# Mutating a Minibinder Against a Mucilaginibacter DUF402 Protein

The target was a DUF402 domain-containing protein from Mucilaginibacter: MIYPISYKEIDPNIEFYSEVITLHHEAEQYLDSFIWCKAIKKSYLYTNIGKVFCIFLFEIENISSPKDCFLWVVVGDIPTIYLDTFGPKTTVEVLEDYVNLSQDWINHIKNGQSVNDCYPFNAKPTVELAELLEKKISFMRATLINNIEEIVFKIPS

The starting design was an 87-residue minibinder: MSLRQFALDAMRAYLAKARADPNNERLQRFRIKIMVAMIKYFLKEEGTDPDVKAIAEKYKEMLDNPEKLSLEEVEALFDTIYDLYNQ

The predicted pose of the binder on its target:
């Protein structure tokens, strides 16, 4: 199996991909919540660890920036974000950005500070979630960042 | 979901990924390395549990030498850990 995988080519009957399909639906619902995301055109699975997380690349019709039509989405048993493709260019860079941005979000919550100036995460900013997320991102940093395959963003043909 | 279950789910999913693509010996070595890293992290984080501590001590030599492990040996160790929390 070679990443990235076009979502249309994922076989729903393979047990390995059932959790990918679930998370892709969640990512679609997340993007559909943004008025600037007019349509989802295509998507690609760049990597995943079961239902723990997926990194998708979405090709969208963007009302506010018609030339800005690719987004990363990180989704799973962690709060969802999107990232533009002008910053992180690989799956490792996406994961590093996730961990760094979420740590800032976590630190604000734990210190009783507003998250309004933090990168937005699709979750309620509660101390209970922040403490759990901090443990989850520590696990991901310790086990995944140095050991996950690095898949480079390519404009799909 | 708790950190314990998050980590167990990650290990189970990664093991299933390794099973699904068994013919690439180099990739299997890489996957075993990752599984061992996840197991070592889990055993450290749950290290106050005496059952976990016993597993960590019993399997220390295996975990310190991941290049010598087969996927089957890593599976058996994971199953031992998983069974502590899912019996």
């Amino acid at each position: 199996m070679i990443y990235p995988i076009s979502y249309k080519e994922i076989d729903p009957n393979i047990e390995f991909y059932s959790e990918v399909i679930t998370l892709h639906h969640e990512a679609e619902q997340y993007l559909d919540s943004f008025i600037w995301c007019k349509a989802i055109k295509k998507s690609y699975l760049y990597t995943n660890i079961g239902k723990v997380f997926c990194i998708f690349l979405f090709e969208i019709e963007n009302i506010s920036s018609p030339k800005d039509c690719f987004l990363w989405v990180v989704v799973g048993d962690i709060p969802t974000i999107y990232l533009d493709t002008f910053g992180p260019k690989t799956t490792v860079e996406v994961l590093e950005d996730y961990v760094n941005l979420s740590q800032d979000w976590i630190n604000h919550i734990k210190n009783g500070q507003s998250v309004n100036d933090c990168y937005p995460f699709n979750a309620k900013p509660t101390v209970e979630l922040a403490e759990l997320l901090e443990k989850k991102i520590s696990f991901m940093r310790a086990t995944l960042i140095n050991n996950i395959e690095e898949i480079v963003f390519k404009i799909p043909s | 979901m708790s950190l314990r279950q998050f980590a167990l789910d990650a290990m189970r999913a990664y093991l299933a990924k390794a099973r699904a693509d068994p013919n690439n010996e180099r990739l299997q070595r890489f996957r075993i390395k990752i599984m061992v890293a996840m197991i070592k992290y889990f055993l450290k984080e749950e290290g106050t549990d005496p059952d976990v501590k016993a597993i960590a001590e019993k399997y220390k030599e295996m975990l310190d030498n991941p290049e010598k492990l087969s996927l089957e040996e890593v599976e058996a160790l994971f199953d031992t850990i998983y069974d502590l929390y899912n019996q």

The site combined nonpolar target residues, including I49 on a strand and F139 on a helix, with polar ones such as K51, N147 and E149. The binder's first helix lay across I49 and F139, while its second ran along the target from F139 to N147.

All structures and binding outcomes were computed from models of the complex, not measured. Each step made one mutation in the template, meaning the best design up to that point.

## Step 1: A16K

A16K, in the binder's first helix, was predicted to be harmless but no real help, so the template stayed as it was. Neither alanine nor the longer, positively charged lysine made steady contact with the target.

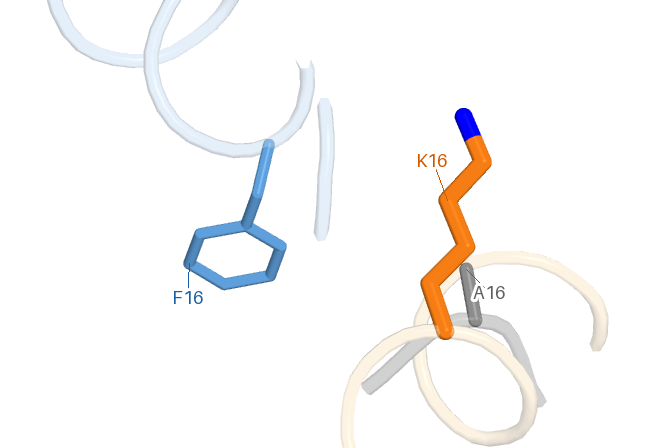
Binder mutation A16K is shown near target F16, with the old side chain gray, the new one orange and the target blue. Here and below, any dashes link polar atoms that lie close in one sampled model; the discussion ignores those that don't recur across predictions.

## Step 2: F6Q

F6Q, in the first helix, came out far behind in the prediction. The phenylalanine had nestled among target V52, D77, I78, K136, F139 and M140. With glutamine, the binder could not be placed reliably, probably because a polar amide was a poor substitute for a ring in this largely hydrophobic pocket.

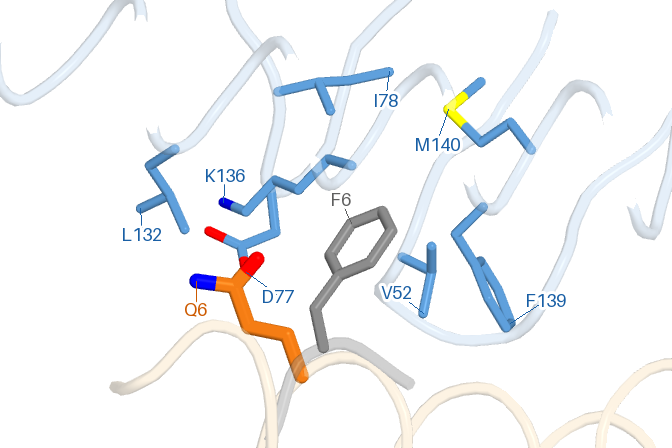
F6Q is overlaid on the template's pose among target V52, D77, I78, K136, F139 and M140.

## Step 3: Y14M

Y14M, in the first helix, was predicted to boost binding and entered the template. Both side chains rested against target I49, but flexible methionine may have fitted its branched surface better. Elsewhere, binder R31 gained a salt bridge to target E149, while binder M1 left target D77 and binder K17 lost its hydrogen bond to target Y3.

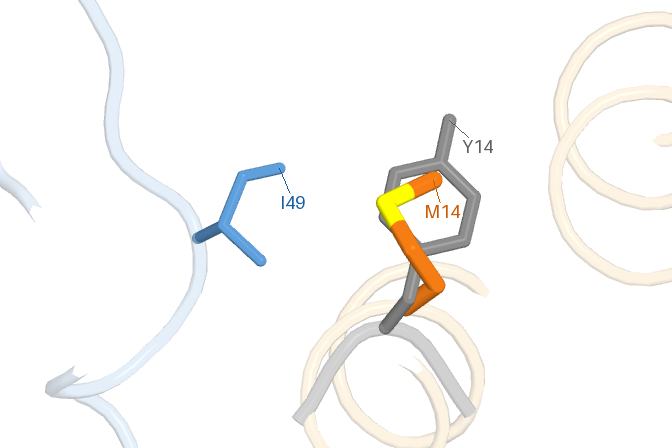
Y14M is shown beside target I49.

## Step 4: A16K

Tried again alongside M14, A16K came out ahead in the prediction and was carried forward. Lysine, like alanine, only grazed target F16. Binder K17 regained its hydrogen bond to target Y3, and the R31 salt bridge disappeared. These contacts did not clearly explain the gain, but the contrast with step 1 suggested that a mutation's effect could depend on its background.

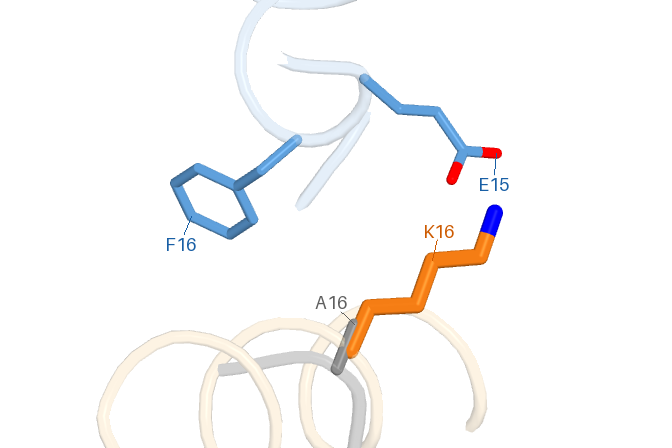
A16K is shown near target E15 and F16.

## Step 5: M14W

M14W was predicted to diminish binding, and the template kept methionine. Tryptophan preserved the contact with target I49 and also reached I148. Binder L3 met target K136 and binder K16 formed a salt bridge with target E15, but binder A37 lost target T143. The bulky ring may have nudged the second helix out of place.

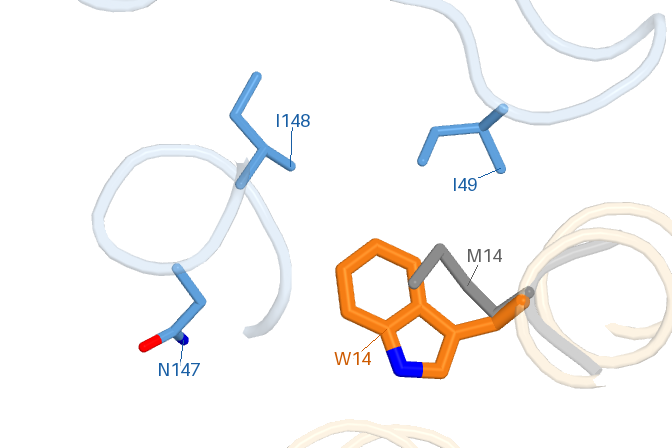
M14W is shown with target I49, N147 and I148.

## Step 6: M38L

In the second helix, M38L was predicted to be very harmful. Leucine touched the same target residues as methionine: F139, T143 and L144. Binder A37 again lost target T143, although binder L3 and R31 gained contacts. Since both side chains were hydrophobic, shape was the likelier cause, with branched leucine fitting less well than slender methionine.

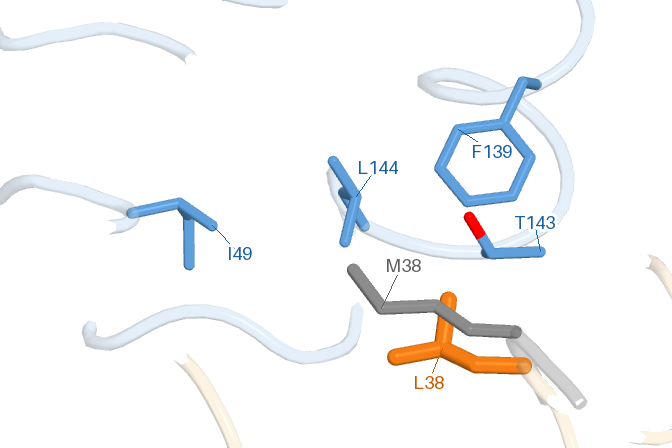
M38L is shown among target I49, F139, T143 and L144.

## Step 7: D21K

D21K, a charge reversal in the loop after the first helix, fell far behind the template in the prediction. Aspartate had hydrogen-bonded to the backbone of target M1, a residue that lysine scarcely reached. Losing that bond probably loosened this edge of the interface, and a new salt bridge from binder K16 to target E15 did not compensate.

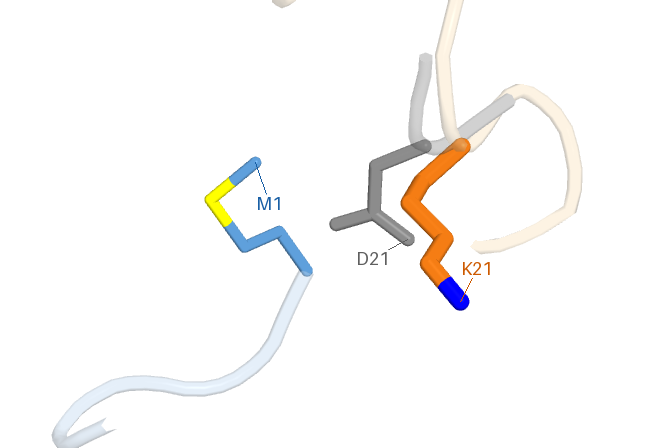
D21K is shown next to target M1.

## Step 8: A13V

A13V, in the first helix, was predicted to diminish binding sharply. Alanine had sat against target I49, and valine touched G50 as well. Binder M1 and K16 gained contacts, but binder D9 no longer lay against target K51. The space seemed too tight to take a larger side chain without disturbing its neighbours.

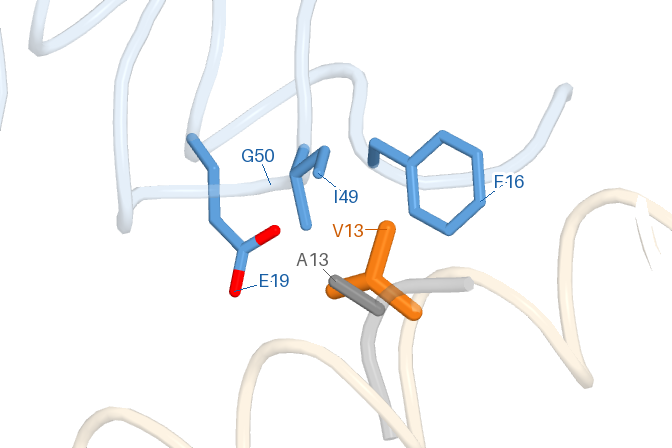
A13V is shown with target F16, E19, I49 and G50.

## Step 9: A13K

At the same position, A13K came out far behind in the prediction. Lysine exchanged target I49 for G50 and formed a salt bridge with target E19. Despite further gains at binder K16 and F30, binder D9 lost its salt bridge to target K51, and binder F6 lost target M140. Making room for lysine apparently unsettled the first helix.

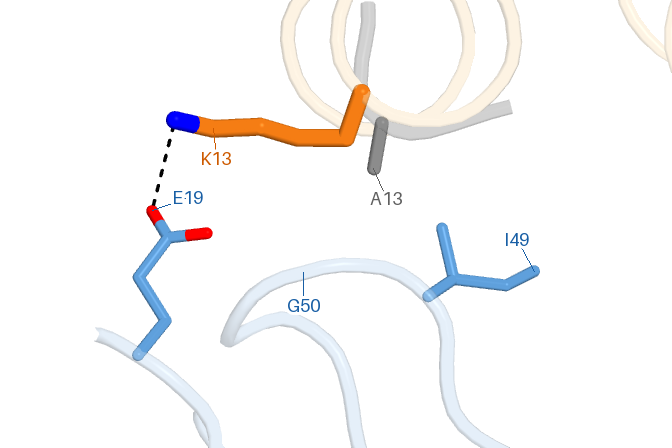
A13K is shown with target E19, I49 and G50.

## Step 10: Y41R

Y41R, in the second helix, was predicted to be severely harmful. Tyrosine had covered S138, F139, A142 and T143 on the target helix, whereas the arginine variant had no dependable modelled position on the target. A flexible, charged side chain presumably could not replace the broad aromatic face.

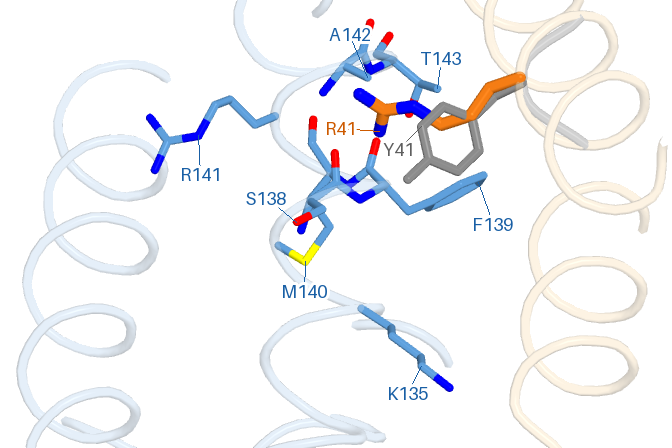
Y41R is overlaid on the template's pose near target S138, F139, A142 and T143.

## Step 11: Y41L

Y41L was also predicted to diminish binding greatly, so tyrosine stayed. Of the ring's target partners, leucine retained only F139, and new contacts at binder L3 and R31 did not offset the loss. Together with step 10, this suggested that the position needed tyrosine's size and shape, with hydrophobicity alone being insufficient.

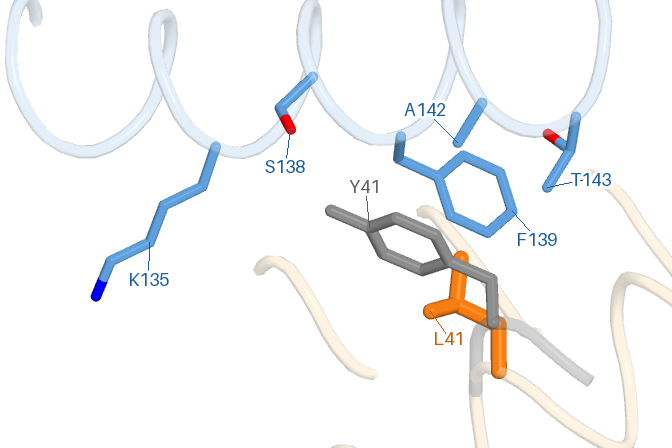
Y41L is shown against target K135, S138, F139, A142 and T143.

## Step 12: L27H

L27H, early in the second helix, came out behind in the prediction. Leucine had leaned against target E149, while histidine hydrogen-bonded to it, and binder M1 regained target D77. Polar groups must shed water to pair with each other, so the new bond may have been worth less than the packing it replaced.

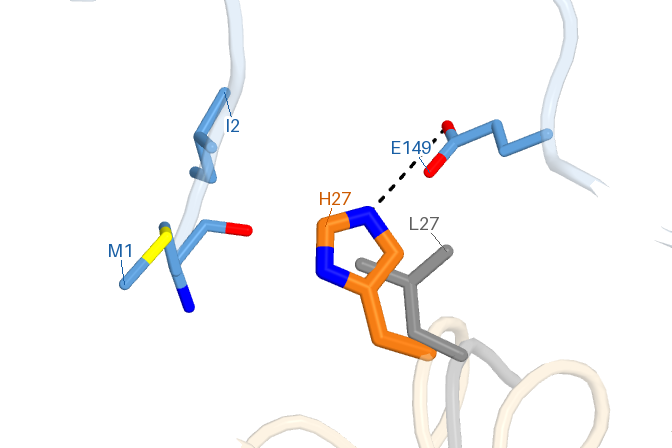
L27H is shown with target M1, I2 and E149.

## Step 13: A7D

In the first helix, A7D was predicted to be harmful. Aspartate remained against target F139, as alanine had been, but binder F6 lost target M140 even as binder M1, L3 and K17 added contacts. Holding a negative charge against a nonpolar ring was probably costly.

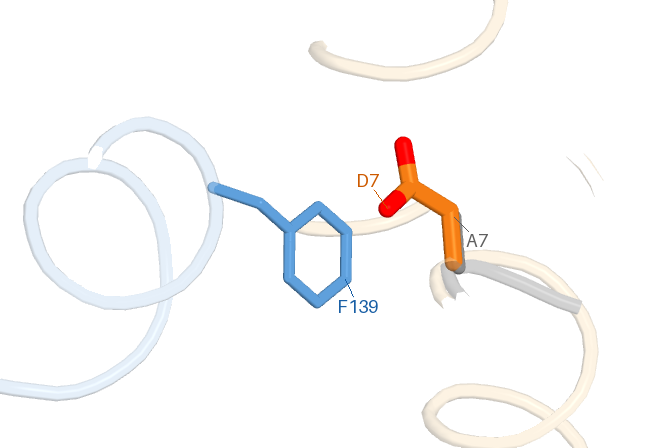
A7D is shown beside target F139.

## Step 14: F6D

F6D finished far behind in the prediction. Phenylalanine had filled the pocket formed by target V52, D77, I78, K136, F139 and M140, and aspartate left the binding arrangement uncertain. Repulsion from target D77 may have contributed, but neutral glutamine had also fared badly, pointing to loss of the hydrophobic ring as the shared cause.

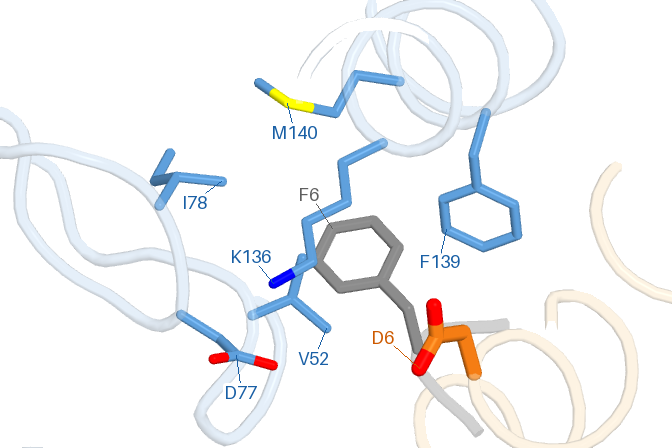
F6D is shown among target V52, D77, I78, K136, F139 and M140.

## Step 15: F30L

F30L, in the second helix, was predicted to boost binding greatly and joined the template. Phenylalanine had only skimmed target N147 and E149. Leucine settled against N147, and binder K17 gained packing with target N48. The smaller side chain may have let the binder sit more snugly against the target loop.

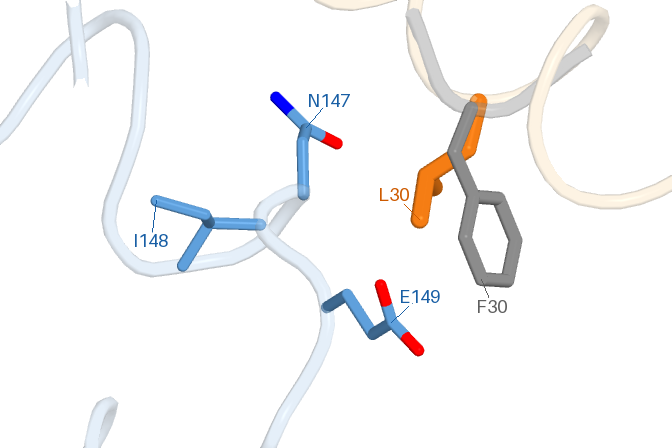
F30L is shown with target N147, I148 and E149.

## Step 16: A13T

A13T came out far behind the new template in the prediction and was dropped. Threonine kept alanine's contact with target I49, touched G50 and hydrogen-bonded to its backbone. Binder M1 and L3 also gained contacts, but binder D9 lost both packing and its salt bridge with target K51, and binder M14 lost target I49. As with valine and lysine, extra bulk was the likely problem.

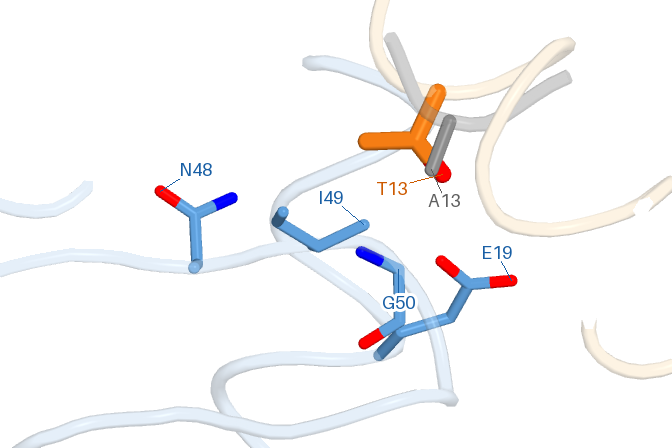
A13T is shown with target E19, N48, I49 and G50.

## The final design

The best design carried Y14M, A16K and F30L, and came out far ahead of the start in the prediction: MSLRQFALDAMRAMLKKARADPNNERLQRLRIKIMVAMIKYFLKEEGTDPDVKAIAEKYKEMLDNPEKLSLEEVEALFDTIYDLYNQ

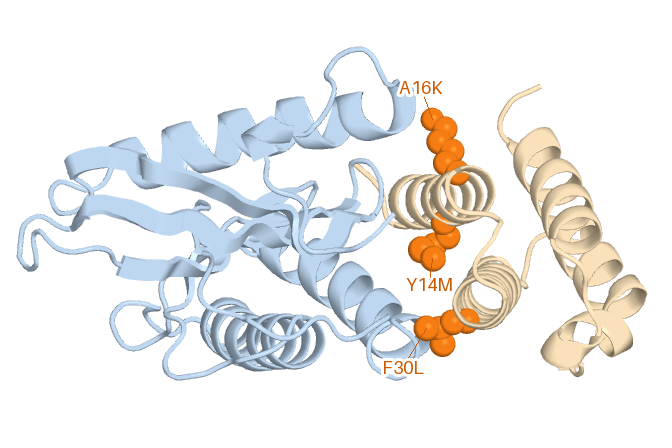
The final complex is shown with the target pale blue, the binder pale orange and the side chains changed by Y14M, A16K and F30L as orange spheres.

## What the target wanted from a binder

The predictions favored a hydrophobic core around target F139, built from an aromatic ring at binder position 6, an unbranched methionine at 38 and a broad tyrosine at 41. Small alanines were preferred at binder positions 7 and 13, facing target F139 and I49. Among the polar contacts, the predictions supported keeping binder D21 bonded to the backbone of target M1. Binder D9 was never mutated, but its contact with target K51 suffered in every variant at position 13.

Beside this core, medium-sized nonpolar side chains did better than aromatic ones: methionine at binder position 14, against target I49, and especially leucine at 30, against target N147. Lysine at 16 was predicted to be helpful once M14 was present, for unclear reasons.

The predictions argued against polar or charged replacements at binder positions 6, 7 and 27, added bulk at 13 or 14, charge reversal at 21, leucine at 38 and removal of the ring at 41. Overall, they favored a close fit over extra hydrogen bonds or salt bridges gained at its expense.